The target is a DUF4325 domain-containing protein from Brachyspira.

Target sequence: MKLVKKYIVLYKDFSPSPFGRYRTDSDVSGEVFREDCLIPSLNKYDKITINLDKLDGIGPSFWDEAFAGLIIHKNYTLDEINKKIQFECSDDKFLIKYIKSFMEKASNLVKK

Starting nanobody, numbered sequentially along the chain: EVQLVESGGGLVQAGGSLRLSCVASGITISTTIMAWYRQPPGNERDWVATIGRTTKNYADSVKGRFTVSRDNAKNTLYLQMNSLEPEDTATYYCWDLKQDIWGQGTLVTVSS

Folding the sequences together gives this model.
């Protein structure tokens, strides 16, 4: 059964301080978020919104593995991700662009 | 089938303590991120606490008074609530990140 929408608050529903790339780095790493939150949500819901408020200083490895990892490791296309995942961030307007840059780079790599 | 069943709610005087339990079946809680939420009468669900394998995080309103923990052998999540206040009155729910499922809730009433 596929539900219509899900709302995820990263700060509350996952961690106020996500870090690291792989499960062996931490239990709040990019791989953990991708495999244990993003993939199950994408399988269960037509669209998910991810609120990024109150996050500060989260490293590139987390974002890259969580979101670009959908393209690199899980065969999503950037177009599919853009249709299914919406970001919200009221306290850092550049964060969404920053995250999307990892996905764009991954998309260009797999097209080759 | 994955199920979460809360228990341990009841009537308690302000300043008192309660320990809530959430028994999980169909999942192994030691490898997932879980949370407690609460819904005060007539209000929306509010986040209380989140627990991962090595991390614990709390809402500001309960920090220092509430402790989340788990017993992996019993596959049970706990919320120890101390120094209870009337504002803590709510139905308390446990939630599993990976399956995105909720328990049925257990009512806590804190009288002044």
């Amino acid at each position: 059964m596929k539900l219509v929408k899900k709302y995820i608050v990263l700060y509350k529903d996952f961690s106020p301080s996500p870090f690291g790339r792989y499960r062996t780095d931490s239990d709040v790493s990019g791989e953990v978020f991708r495999e244990d939150c993003l993939i199950p949500s994408l399988n269960k819901y037509d669209k998910i919104t991810i609120n990024l408020d109150k996050l500060d200083g989260i490293g590139p490895s987390f974002w890259d593995e969580a979101f670009a990892g959908l393209i690199i490791h899980k065969n999503y296309t950037l177009d599919e991700i853009n249709k299914k995942i919406q970001f919200e961030c009221s306290d850092d307007k550049f964060l969404i662009k920053y995250i999307k840059s990892f996905m764009e780079k991954a998309s260009n790599l797999v097209k080759k | 089938e994955v199920q979460l069943v809360e228990s341990g709610g009841g009537l308690v005087q302000a300043g008192g303590s309660l320990r809530l339990s959430c028994v999980a079946s169909g999942i192994t809680i030691s490898t997932t991120i879980m949370a407690w939420y609460r819904q005060p009468p007539g209000n929306e669900r509010d986040w209380v606490a989140t627990i991962g394998r090595t991390t614990k995080n709390y809402a500001d309103s309960v920090k220092g008074r509430f402790t989340v923990s788990r017993d992996n052998a019993k596959n049970t999540l706990y919320l120890q609530m101390n120094s209870l206040e009337p504002e803590d009155t709510a139905t308390y729910y446990c939630w599993d990140l990976k399956q995105d499922i909720w328990g049925q809730g257990t009512l806590v009433t804190v009288s002044s």

All structures and effects described here come from computational prediction, and none has been measured.

## Mutant 1: L97F

Leu97, in the binder's CDR3, lies against the target's Phe14, Asp36 and Cys37. With phenylalanine in its place, predicted affinity falls. The mutant cannot be placed reliably on the target, so there are no new contacts to inspect. One possibility is that a rigid aromatic ring is too bulky for the space leucine occupies. The starting sequence remains the working design.

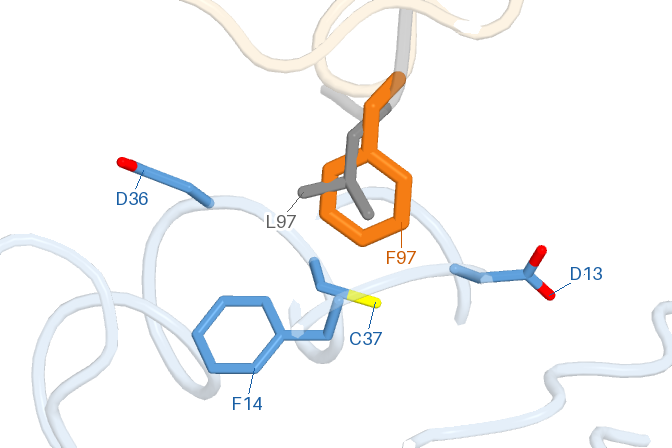
L97F, with the old side chain in gray, the new one in orange, and target residues Asp13, Phe14, Asp36 and Cys37 in blue. Here and below, any dashes link polar atoms that lie close in one sampled model; a bond that most other predictions lack is treated as absent in the text.

## Mutant 2: K98S

Next along CDR3, Lys98 rests against the target's Asp36 and forms a salt bridge with it. The modelled interface deteriorates when it becomes serine, and again the binding mode is uncertain. Serine is short and uncharged, so it cannot replace the salt bridge, which may be an important support at this stage. Lys98 stays.

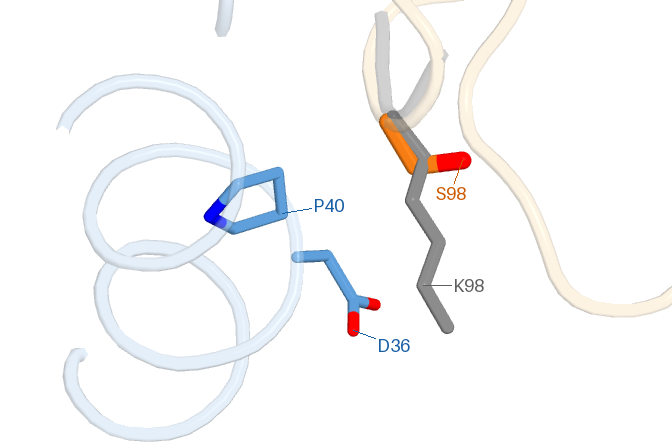
K98S, shown with the target's Asp36 and Pro40.

## Mutant 3: G52V

Gly52 in CDR2 has no side chain and only grazes the target's Asp27. Substituting valine makes predicted affinity rise sharply, and G52V becomes the working design.

Val52 nestles against the target's Phe14 and Val28, probably filling a hydrophobic space that glycine leaves empty. Other contacts shift too. The binder's Ile33 reaches target Asp36, its Trp47 hydrogen-bonds to the backbone of target Lys12, and its Arg53 meets target Val32. Meanwhile, the binder's Lys98 lets go of Asp36, and its Asp100 loses a salt bridge to target Lys6. The better fit around CDR2 appears to outweigh those lost charge pairs.

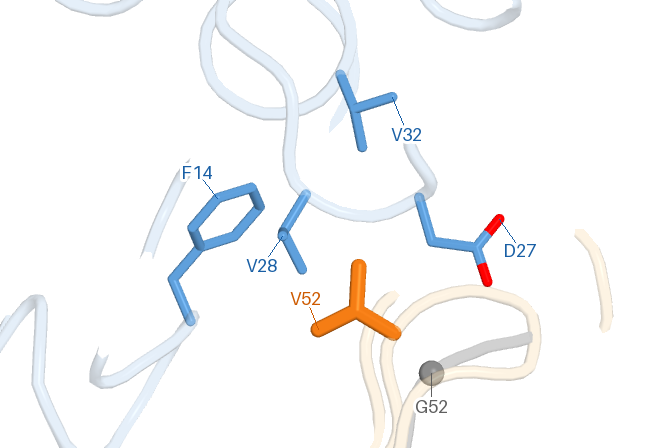
G52V, shown with the target's Phe14, Asp27, Val28 and Val32.

## Mutant 4: R53S

The binder's Arg53, also in CDR2, forms a salt bridge with target Asp27 and lies along both that residue and Val32. It also sits near the like charge of target Arg23. With serine here, predicted affinity falls.

Ser53 still touches Asp27, but the salt bridge and the Val32 contact are gone, and the binder's Thr55 loses its contact and backbone hydrogen bond with Asp27. Arginine's hold on this target loop seems to be worth more than any repulsion from Arg23, so it is kept.

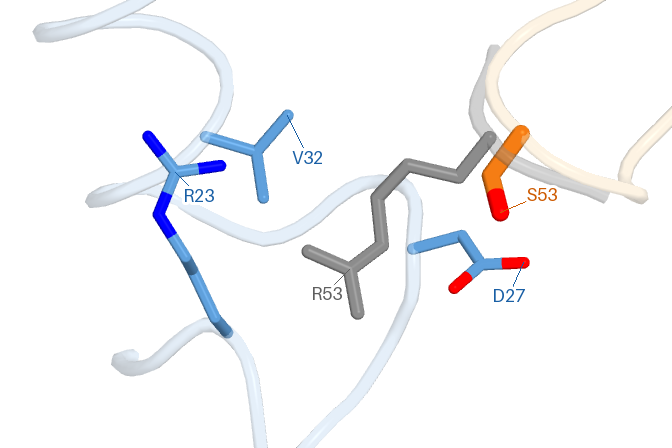
R53S, shown with the target's Arg23, Asp27 and Val32.

## Mutant 5: Q99Y

Gln99 in CDR3 hydrogen-bonds to the target's Lys44 through its own backbone. Changing it to tyrosine makes the modelled interface deteriorate. Tyr99 keeps that bond and its ring finds no new partner, so the contacts do not explain the decline. The working design keeps glutamine.

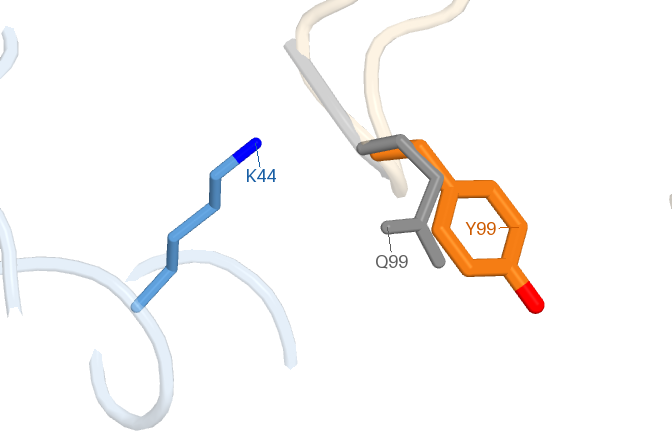
Q99Y, shown with the target's Lys44.

## Mutant 6: I33L

Ile33 in CDR1 sits against the target's Phe14 and Asp36. Replacing it with its isomer leucine causes a steep fall in predicted affinity, and the prediction no longer settles on a dependable arrangement. The two residues are similarly hydrophobic, but isoleucine branches at the beta carbon and leucine one carbon further out. That suggests shape matters beside Phe14, and Ile33 is retained.

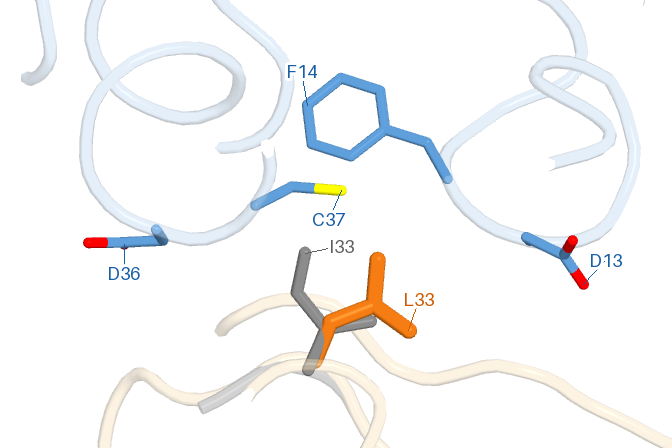
I33L, shown with the target's Asp13, Phe14, Asp36 and Cys37.

## Mutant 7: N57D

Asn57 in CDR2 leans on Pro16, in a target loop. When it becomes aspartate, the modelled interface deteriorates badly.

Asp57 still touches Pro16, and the binder's Leu97 even gains a contact with target Asp13, so no lost contact accounts for the result. A plausible cost is holding a negative charge against a nonpolar ring with nothing to compensate it. The substitution is dropped.

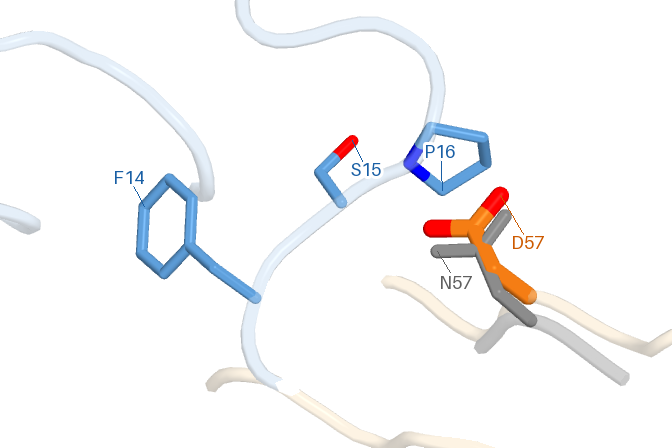
N57D, shown with the target's Phe14, Ser15 and Pro16.

## Mutant 8: L97N

In the working design, the binder's Leu97 now touches target Cys37 and makes a backbone hydrogen bond to target Lys6. Asparagine leaves predicted affinity essentially unchanged.

Asn97 keeps the backbone bond and gives up Cys37, while its side chain hydrogen-bonds to Lys6 and to the backbone of target Asp36. This looks like an even trade of nonpolar contact for polar bonds by a residue of similar size. Leucine stays for now.

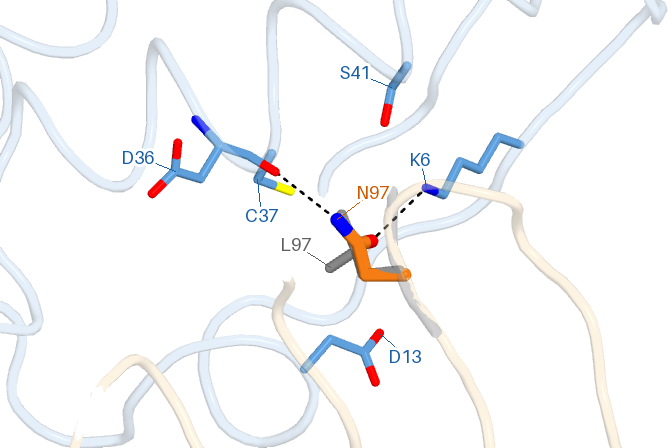
L97N, shown with the target's Lys6, Asp13, Asp36, Cys37 and Ser41.

## Mutant 9: K98S

This substitution is now made on the G52V background, where the binder's Lys98 touches only the target's Pro40. Predicted affinity rises, and the working design becomes G52V/K98S.

Ser98 hydrogen-bonds to the backbone of target Asp36, and the binder's Thr50 and Leu97 both come into contact with target Asp13. The contrast with mutant 2 probably comes from what the lysine is doing. There, serine removes a salt bridge, whereas here that bridge is already gone and a short hydroxyl side chain supplies a new bond. A substitution can be worth retesting once the interface has shifted.

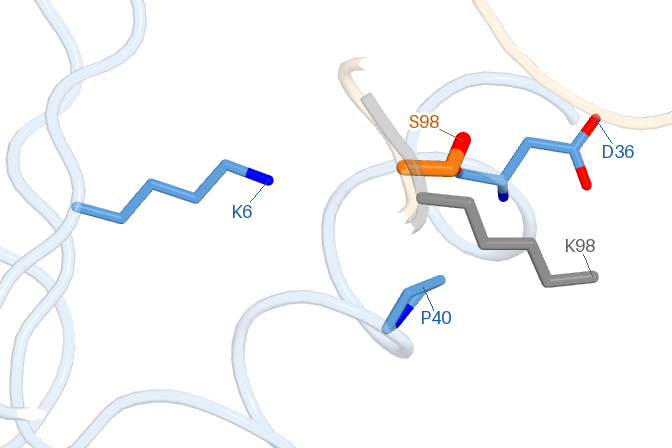
K98S, shown with the target's Lys6, Asp36 and Pro40.

## Mutant 10: L97F

With Ser98 beside it, the binder's Leu97 contacts target Asp13 and Cys37 and keeps its backbone bond to Lys6. Phenylalanine in this setting makes predicted affinity fall a long way.

Phe97 retains those contacts and also presses against target Lys6 and Ile8. Nearby, the binder's Gln99 gains a hydrogen bond to target Lys44, and its Asp100 regains the Lys6 salt bridge. However, CDR1 and CDR2 lose ground: Ile33 leaves target Asp36, Thr50 leaves target Asp13, and Arg53 loses a hydrogen bond to the backbone of target Arg23. The ring may be wedging the binder out of position, which would also fit mutant 1. It is not carried forward.

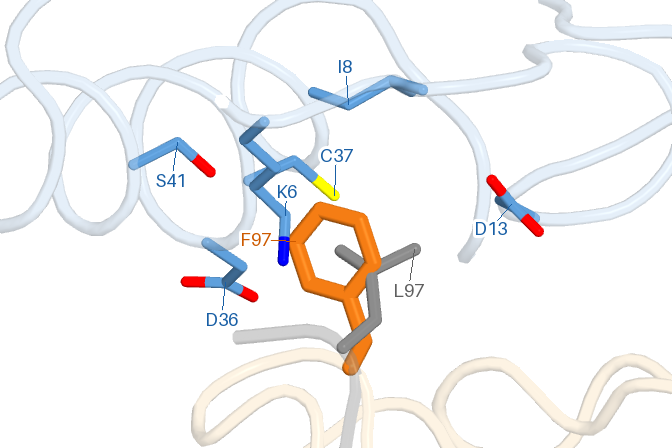
L97F, shown with the target's Lys6, Ile8, Asp13, Asp36, Cys37 and Ser41.

## Mutant 11: T50G

Thr50 in CDR2 hydrogen-bonds to the backbone of target Lys12 and touches target Asp13. The modelled interface deteriorates severely with glycine, leaving no trustworthy placement of the binder. Glycine removes the hydroxyl group and makes the backbone more flexible, and either could loosen the grip on this target helix. Thr50 remains.

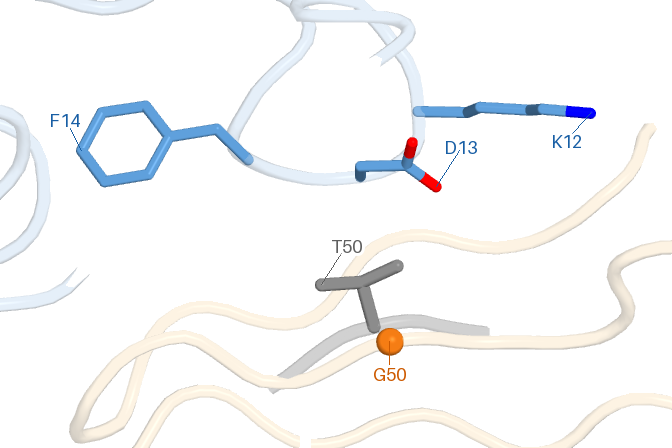
T50G, shown with the target's Lys12, Asp13 and Phe14.

## Mutant 12: L97I

The binder's Leu97, still touching target Asp13 and Cys37 and bonded through its backbone to Lys6, is changed to isoleucine. The modelled interface improves, making G52V/L97I/K98S the working design.

Ile97 keeps the Lys6 bond and the Asp13 contact but no longer reaches Cys37, so the contacts alone do not explain the gain. Its beta branch may steady the backbone or fit the space more neatly. Taken with the asparagine and phenylalanine results, this suggests that size and shape count for more here than hydrophobicity.

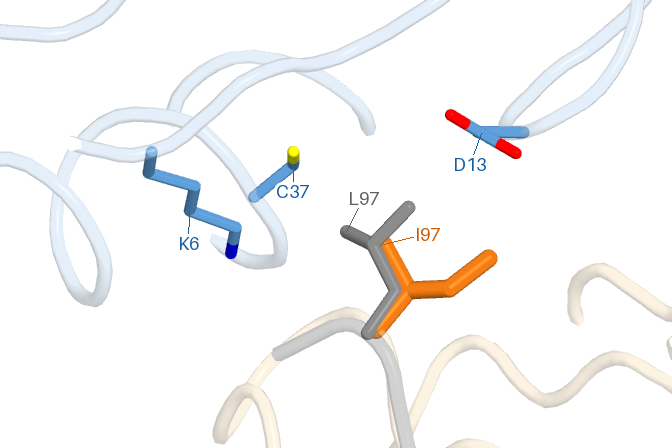
L97I, shown with the target's Lys6, Asp13 and Cys37.

## Mutant 13: Q99L

The binder's Gln99 still engages target Lys44 only through a backbone hydrogen bond. With leucine, predicted affinity holds steady. Leu99 makes the same bond, as expected for an interaction that does not use the side chain. The position seems to tolerate a residue of similar size, though the bulkier tyrosine fares worse. Glutamine stays.

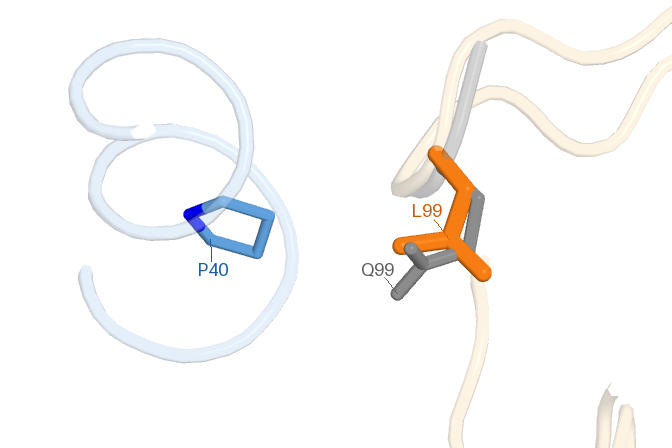
Q99L, shown with the target's Pro40.

## Mutant 14: N57Q

The binder's Asn57, resting on target Pro16, is lengthened by one methylene group to glutamine. Predicted affinity falls, though less than with aspartate. Gln57 still touches Pro16, so the contacts give no clear cause. Since both a charged and a longer relative do worse, the site may prefer an amide that is both short and neutral. The working design is unchanged.

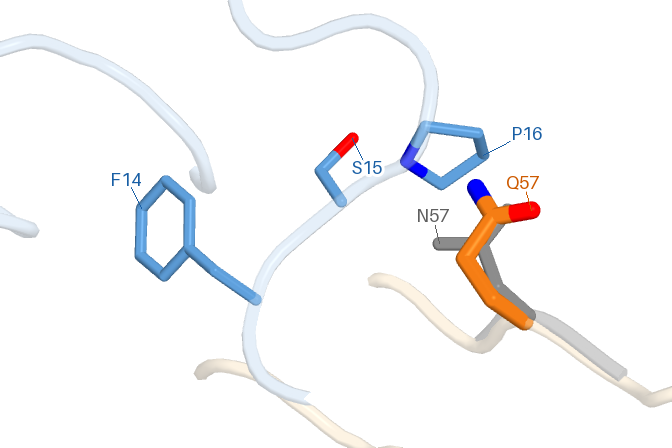
N57Q, shown with the target's Phe14, Ser15 and Pro16.

## Mutant 15: T50Y

At this point, the binder's Thr50 contributes just its hydrogen bond to the backbone of target Lys12. Tyrosine brings a large fall in predicted affinity, and the binder's position becomes uncertain. Tyrosine has a hydroxyl too, but carries it at the far end of a large ring. Together with the glycine result, this points to a need for a small side chain that holds its hydroxyl close in. Threonine is kept.

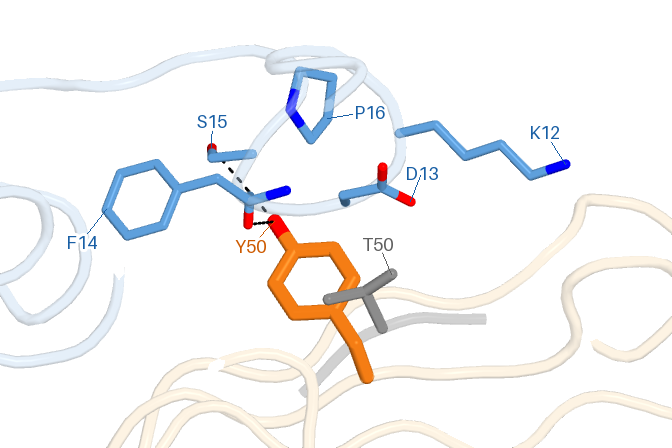
T50Y, shown with the target's Lys12, Asp13, Phe14, Ser15 and Pro16.

## Mutant 16: S98T

The binder's Ser98 hydrogen-bonds to the backbone of target Asp36. Swapping it for threonine leaves the modelled interface about as good as before.

Thr98 preserves the bond and adds contact with target Asp36 and Pro40, while the binder's Arg53 slips away from target Val32. These changes may cancel, with the shared hydroxyl doing the useful work. Serine stays.

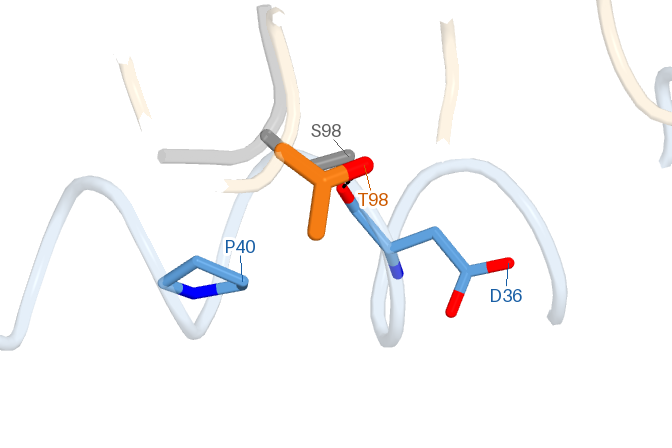
S98T, shown with the target's Asp36 and Pro40.

## What the predictions favor

The best design overall is G52V/L97I/K98S. Its interface is confidently modelled, and its predicted affinity is far above that of the starting nanobody, with G52V providing the biggest step.

Final sequence: EVQLVESGGGLVQAGGSLRLSCVASGITISTTIMAWYRQPPGNERDWVATIVRTTKNYADSVKGRFTVSRDNAKNTLYLQMNSLEPEDTATYYCWDISQDIWGQGTLVTVSS

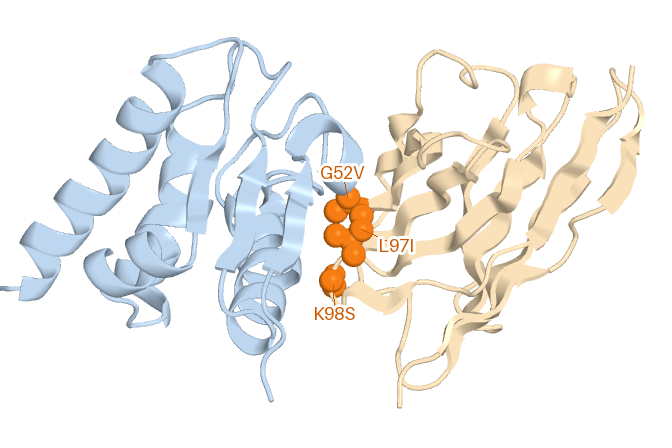
The final complex, with the target in pale blue, the binder in pale orange and the side chains that differ from the start as orange spheres.

Around the target's Phe14, the predictions favor compact, beta-branched hydrophobic residues: the binder's Ile33, and its Val52, which also meets target Val28. The target's Asp27 loop is held by CDR2, where Arg53 supplies a salt bridge and Thr54 and Thr55 supply hydrogen bonds. The backbone of target Lys12 suits a small hydroxyl residue at binder position 50, and target Pro16 suits asparagine at 57.

In CDR3, isoleucine does best at 97, beside target Asp13 and Lys6. Once Val52 is present, serine or threonine at 98 is favored for bonding to the backbone of target Asp36. Position 99 works through its backbone and accepts glutamine or leucine. The binder's Tyr37, Trp47, Trp95 and Asp100 also contact the target, though no substitution tests them.

The predictions argue against aromatic rings at binder positions 50, 97 and 99, glycine at 50 or 52, and serine in place of Arg53. Even conservative substitutions deserve caution, since leucine at 33 and aspartate or glutamine at 57 all lower predicted affinity.